The starting design is a 64-residue minibinder with two helices lying against its target, bacterial 50S ribosomal protein L6.

Target: MSRIGKKPIQIPAGVEVKLSGDVVSVKGPLGSLSRAVEGVIVEVNSGVVKVTADEGHANGRAMWGLMRTLIDNMVTGVSTGFSKTLTISGTGYKAEAAGDGKALTLYLGYSKPVEYPLPADVTGAVEDRNLKIVLRSINKESLGDTAAKIRALRPVEPYKGKGVAYLGEKVRRKAGKAGIK

Starting design: SDMTPEEYVEDLREHLDGLLEAYRGDGKSLAWFEEYVDIKMKILADEPEQQAVLDEYMAKAEAQ

Structure prediction before any mutation:
């Protein structure tokens, strides 16, 4: 049990954490989030959130790890937020963002551009001459889901390297060795 | 970060082992297990090794 003990969640300035029944609510500069918790005891004291296993649940240790992570993400989300960057490769491939950041238009080699409305808690911008999409959200689940769905519209293919990838994603390229078998 | 990629994968397995044990031993439904796995899949969408672990554990739960 050396230094693997519990790490309390520090509450940043401007963030408020409340527990009402089984629901944890966080409010910060970027917005508000709430979530029901299961199998844990949540205590908010002196700028710290402490999450411990509920002894009345047979599997409180398992639930502790999950619930602590989710609460920590909520605190980070409302204070600094999360972002995910997608990269676009291929001749004629690009993205455009609506002025309000609530929708994207994606030019991915289909006969018509793809109009992609973003979830209410996700905003999008474009950078690098319309070859990077920067998604932002206070909700890490919505952000990850949205990024995955946009990437899936045209995943980077191995022959020409055209498509959408996560920034820094390692993409294997094939050199045209088709038919070896 | 404080952990290697391998350590993140092992941490995920430990949490999923506990979640699977709760599913098998506490009368939880497959839908309950799926809900928490799905949360992790969304959060870890750009982590292919961790996605593979989530798929593995989903298969273990379905084999029940």
């Amino acid at each position: 049990m050396s230094r693997i003990g519990k790490k309390p969640i520090q509450i940043p300035a401007g963030v408020e954490v409340k527990l009402s029944g089984d629901v944890v609510s966080v409010k910060g500069p970027l917005g508000s989030l709430s979530r029901a918790v299961e199998g844990v005891i949540v205590e908010v004291n002196s700028g710290v959130v402490k999450v411990t296993a509920d002894e009345g649940h047979a599997n409180g240790r398992a639930m502790w790890g999950l619930m602590r992570t989710l609460i920590d993400n909520m605190v980070t989300g409302v204070s600094t937020g999360f972002s995910k960057t997608l990269t676009i490769s291929g001749t004629g491939y690009k993205a455009e963002a609506a002025g309000d950041g609530k929708a994207l238009t994606l030019y991915l080699g289909y006969s018509k551009p793809v109009e992609y409305p973003l979830p209410a808690d996700v905003t999008g911008a474009v950078e690098d001459r319309n070859l990077k999409i920067v998604l932002r959200s206070i909700n890490k689940e919505s952000l990850g889901d949205t990024a995955a769905k946009i990437r899936a519209l045209r995943p980077v293919e191995p022959y020409k390297g055209k498509g959408v990838a996560y920034l820094g994603e390692k993409v294997r390229r094939k050199a045209g060795k088709a038919g070896i078998k | 970060s404080d952990m290697t990629p391998e350590e993140y994968v092992e941490d995920l397995r430990e949490h999923l082992d506990g979640l699977l044990e709760a599913y098998r031993g506490d009368g939880k439904s497959l839908a309950w297990f799926e809900e928490y796995v799905d949360i992790k899949m969304k959060i870890l969408a750009d982590e292919p090794e961790q996605q593979a672990v989530l798929d593995e554990y989903m298969a273990k739960a379905e084999a029940q």

On the binder's first helix, H15 and A22 rest against target G65 and N59. On the second, W32, Y36, I39 and K40 cover a largely hydrophobic patch formed by target M63, L66, M67 and L70, while K42 and I43 lie near target E141. Binder K28 and D46 form salt bridges with target E38 and K84, respectively. All structures here are computed, and each ranking reflects a predicted interface, with no affinity measured. Each trial is made on the best design so far, the incumbent, and compared with it.

## Trial 1: position 40

K40→L ranks better and becomes the incumbent. Both side chains lie against target L66, but leucine offers a branched hydrocarbon surface without bringing a charge to the patch, which probably suits it better. Binder L19 also gains contact with target M63.

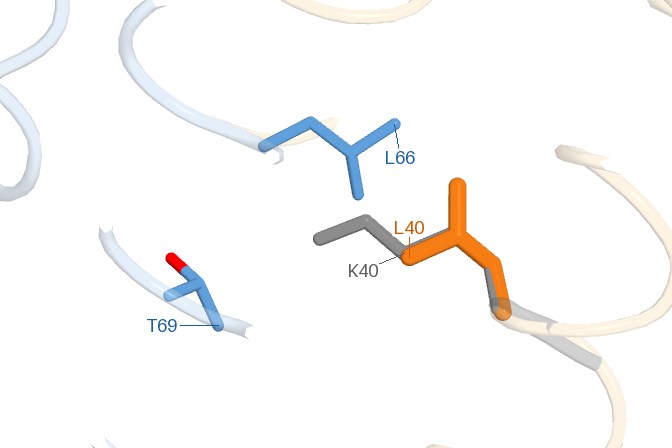
K40→L beside target L66 and T69, with the old side chain gray, the new one orange and target residues blue. Each close-up shows one of several predicted models, with close polar atoms joined by dashes; the text goes by what most predictions agree on, which may be fewer bonds.

## Trial 2: positions 14 and 39

E14→P + I39→V ranks worse, and the incumbent stays. Binder position 14 only grazes the target's N-terminus before and after, while V39 keeps target E141 and adds L70. These contacts do not explain the decline. Proline may disturb the first helix, but neither mutation is tested alone.

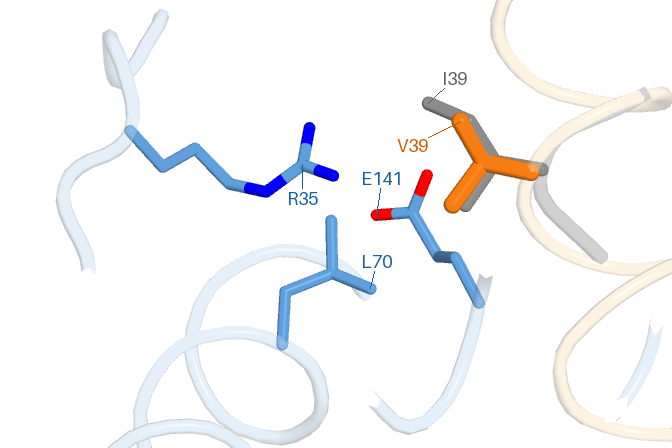
I39→V with target R35, L70 and E141.

## Trial 3: positions 39 and 45

I39→N + A45→P ranks far worse and is discarded. In the incumbent, I39 meets target E141 and A45 meets target G144; the variant cannot be placed reliably. A polar amide near the hydrophobic patch or a proline restricting the loop could be responsible.

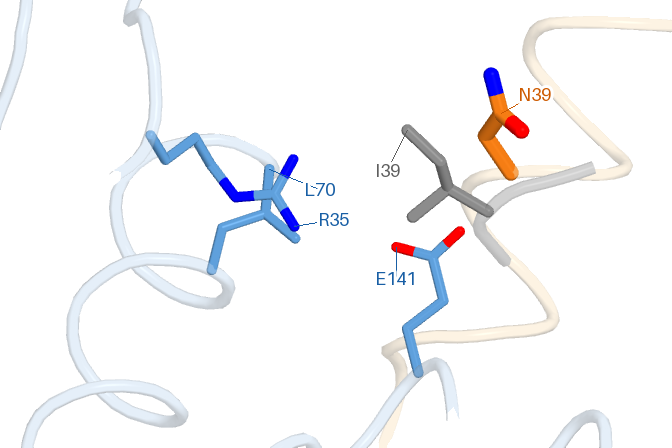
I39→N with target R35, L70 and E141.

## Trial 4: position 26

D26→V leaves the ranking about level and is not adopted. Valine touches target A58 just as aspartate does, suggesting that this loop contact does not depend on a negative charge.

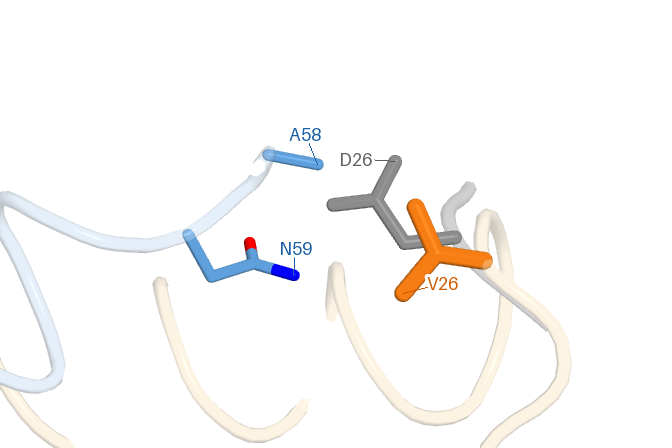
D26→V near target A58 and N59.

## Trial 5: position 28

With K28→M the design ranks far worse, so lysine stays. K28 forms a salt bridge with target E38 that neutral methionine cannot make, and the prediction no longer settles on a dependable binding mode. The charge pair may help position the binder at this stage.

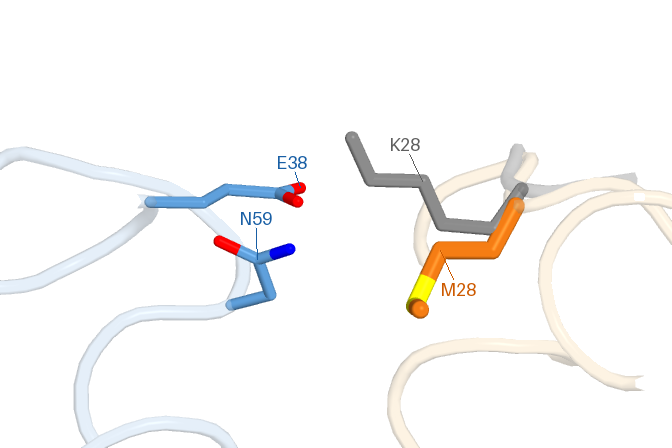
K28→M near target E38 and N59, with the variant laid onto the earlier design's pose.

## Trial 6: position 45

A45→G ranks worse and is dropped. Alanine sits against target G144, whereas glycine loses that contact and only brushes target Y166. Removing the methyl group probably leaves space unfilled, and may also loosen the loop.

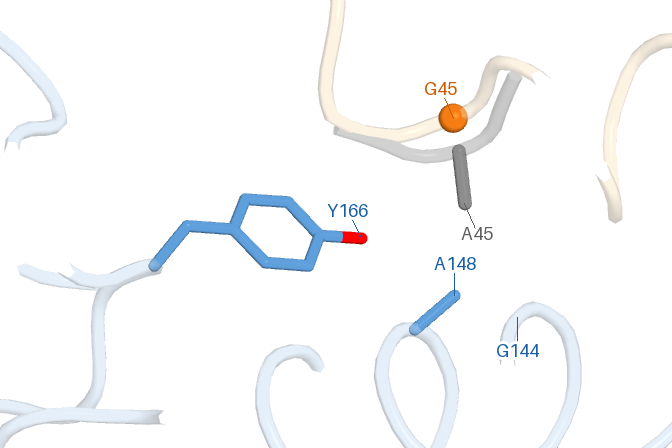
A45→G among target G144, A148 and Y166.

## Trial 7: positions 7, 11 and 46

The combination E7→Q + D11→L + D46→W ranks worse, leaving the incumbent in place. Q7 gives up the salt bridge to target R3, and L11 loses both the hydrogen bond to target S2 and the contact with I4. W46 still touches target Y166 but cannot pair with K84.

Elsewhere, binder Y36 gains packing against target E38, and binder A45 leaves target G144. The lost polar interactions plausibly account for the result, though their shares cannot be separated.

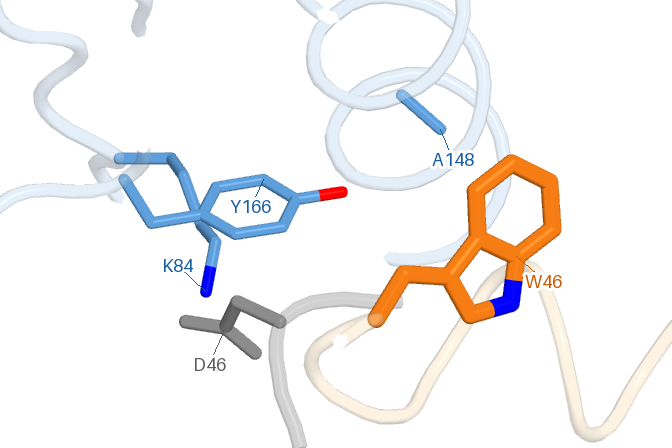
D46→W with target K84, A148 and Y166.

## Trial 8: positions 15, 25 and 26

H15→I + G25→K + D26→N ranks better, and all three mutations carry forward. I15 trades histidine's hydrogen bond to target S2 for contact with L66, while staying against G65. N26 keeps target A58 and adds a hydrogen bond to N59. Position 25 has no lasting target contact either way, although lysine generally favors a helix more than glycine does.

Binder Y36 gains packing against target E38, while binder L19 loses target M63. Fuller coverage of L66, the new hydrogen bond and a steadier helix could each contribute.

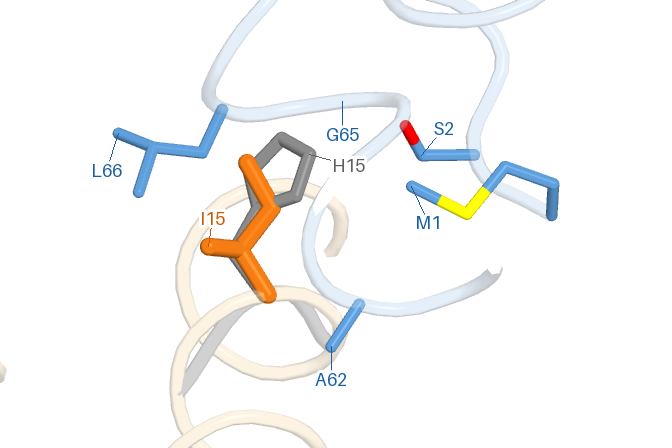
H15→I with target M1, S2, A62, G65 and L66.

## Trial 9: positions 7 and 45

E7→M + A45→I ranks better and takes over as the incumbent. Binder position 7 moves from target R3 to I4 and T69, whose hydrocarbon groups suit methionine. I45 keeps the contact with target G144 and extends to K84 and Y166.

Binder E6 and Y8 now engage target R3, through a backbone hydrogen bond and packing respectively. Binder I39 reaches target L70, and binder E14 leaves target M1. Added nonpolar contact at both sites is a likely explanation, but neither mutation can take the credit alone.

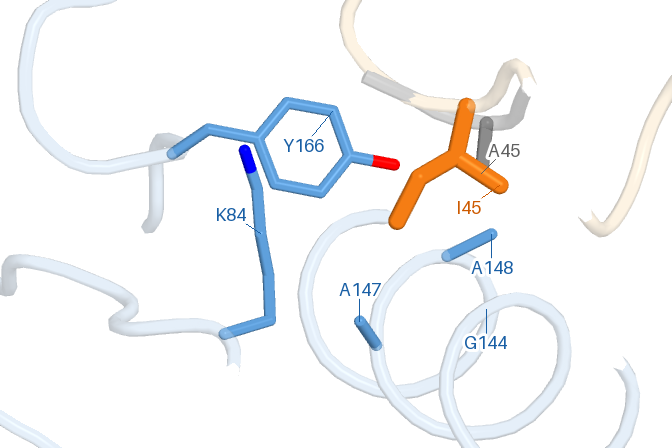
A45→I among target K84, G144, A147, A148 and Y166.

## Trial 10: positions 1 and 8

S1→D + Y8→R ranks about the same, and the incumbent is retained. D1 loses the backbone hydrogen bond with target S83. R8 lies against target R3 as tyrosine does, but brings like charges together. Both changes look unfavorable, so the contacts do not explain the level result.

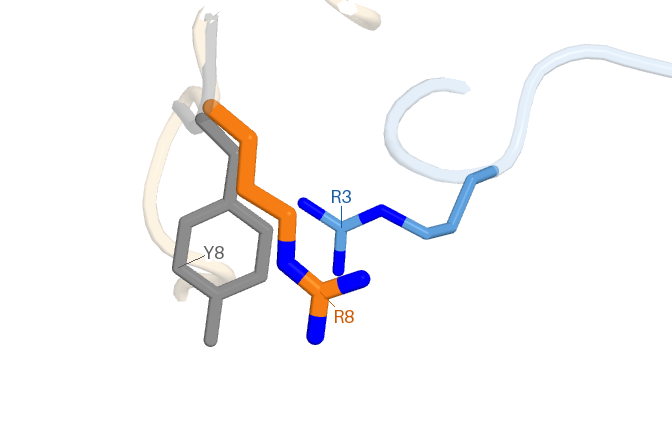
Y8→R beside target R3.

## Trial 11: position 36

Y36→L ranks worse, so tyrosine is kept. Y36 hydrogen-bonds to target E38 and lies across E38, M63, L66 and M67. Leucine retains only M63 and L66, and binder L19 also loses target L66. Hydrophobicity alone seems insufficient here, where tyrosine supplies both reach and a hydroxyl for the acidic neighbor.

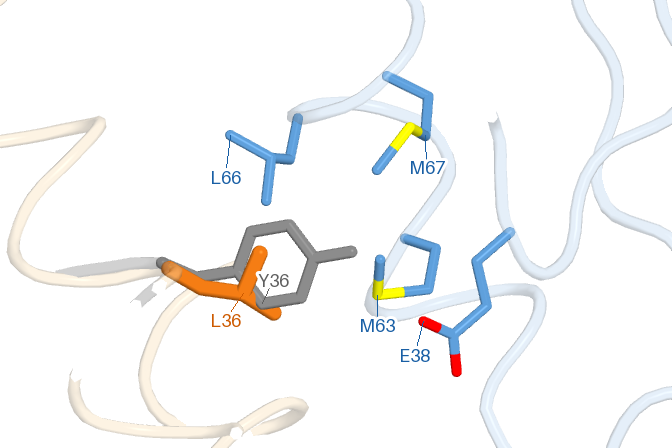
Y36→L with target E38, M63, L66 and M67.

## Trial 12: positions 14 and 42

The pair E14→Y + K42→R ranks worse and is set aside. Y14 replaces a salt bridge to target R61 with packing against M1, S2 and R61. R42 keeps target E141 and D145 and adds a salt bridge to the latter.

The binder's N-terminal segment also rearranges: M3 gains target R3 and I4, M7 exchanges target I4 and T69 for R3, and E6 loses its backbone hydrogen bond. That rearrangement and the lost R61 pairing may outweigh the new bridge.

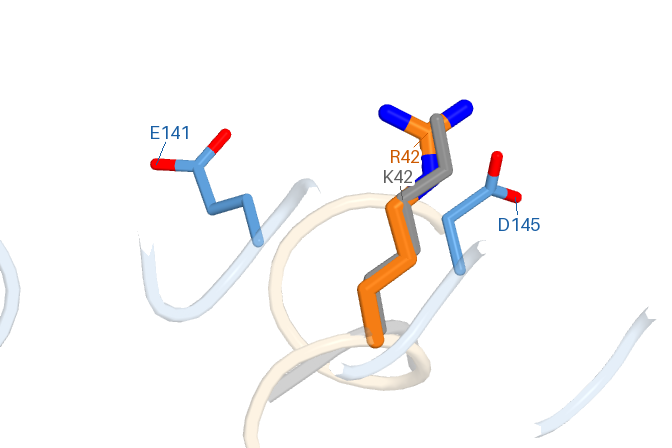
K42→R beside target E141 and D145.

## Trial 13: positions 40 and 45

L40→A + I45→A ranks far worse, and both larger side chains stay. A40 hardly reaches target L66, and A45 holds none of isoleucine's contacts with target K84, G144 and Y166. The binder shifts: its E14 engages target S2 and R3, while M7 loses target I4 and T69 and E6 loses its bond to R3. Alanine at 45 is tolerated in earlier incumbents, so the drop probably also involves the cavity at 40.

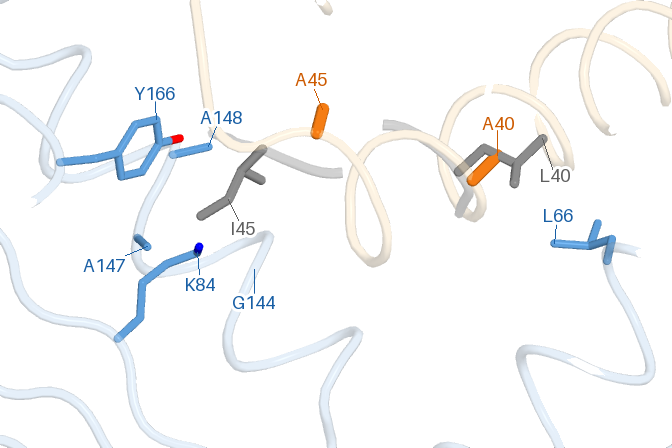
L40→A + I45→A with target L66, K84, G144, A147, A148 and Y166.

## Trial 14: positions 2, 19 and 36

D2→Q + L19→H + Y36→F ranks far worse and is not kept. No trustworthy pose emerges, so only the old contacts can inform us. Binder D2 merely skims target F82 and S83, but L19 touches target L66 and Y36 hydrogen-bonds to target E38. A polar histidine at the patch and the missing hydroxyl are both plausible causes.

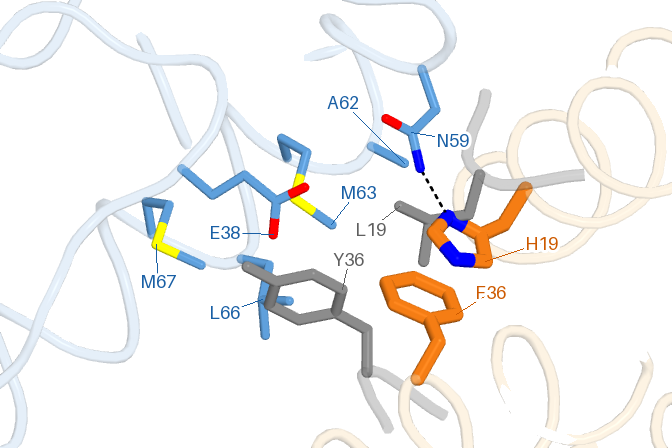
Y36→F and L19→H with target E38, N59, A62, M63, L66 and M67.

## Trial 15: positions 6 and 19

Under E6→D + L19→Y the design ranks far worse, and the incumbent stands. D6 forms a salt bridge with target K140 in place of the backbone hydrogen bond to R3. Y19 adds target A62 and M63 to leucine's contact with L66, and binder E10 and E14 gain polar links to target R3 and S2.

However, binder Y8, N26 and W32 lose their packing against target R3, A58 and E38, respectively. The bulky ring may displace its neighbors, though the change at position 6 could also matter.

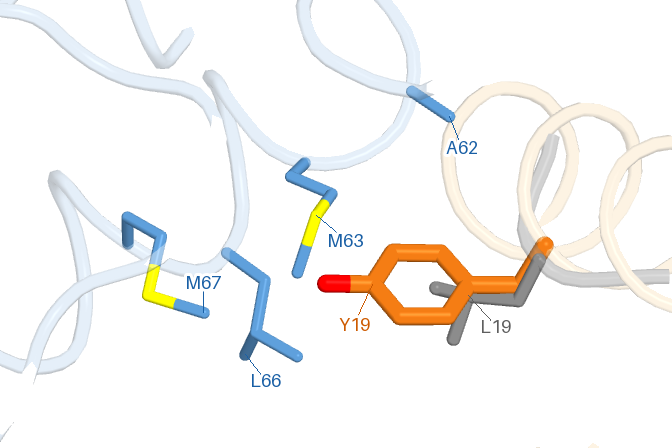
L19→Y with target A62, M63, L66 and M67.

## The resulting design

The best design comes from trial 9 and carries E7→M + H15→I + G25→K + D26→N + K40→L + A45→I. It ranks far better than the start, and its interface is predicted with confidence.

Final design: SDMTPEMYVEDLREILDGLLEAYRKNGKSLAWFEEYVDILMKILIDEPEQQAVLDEYMAKAEAQ

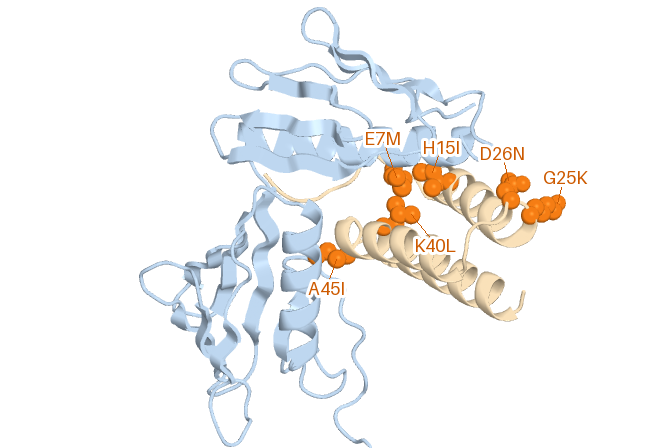
The whole final complex, with the target pale blue, the binder pale orange and side chains that differ from the start as orange spheres.

The predictions favor medium-sized aliphatic side chains around target L66, supplied by binder I15, L19 and L40, with I39 beside target L70. Binder Y36 spans this patch and, with W32, hydrogen-bonds to target E38. They also favor nonpolar bulk at binder 45, against target K84, G144 and Y166, and at binder 7, against target I4 and T69. Single mutations support L40, Y36 and having a side chain at 45; the other preferences rest on combinations or contacts alone.

Around the edge, the preferred design pairs binder D11, E14 and D46 with target R3, R61 and K84, respectively. Binder K28 is worth keeping because methionine fares so poorly there, although its bridge to target E38 is not among the final contacts. The predictions argue against shrinking binder 36, 40 or 45, and, less directly, against rings at 19, prolines at 14 or 45, and trading edge salt bridges for bulk.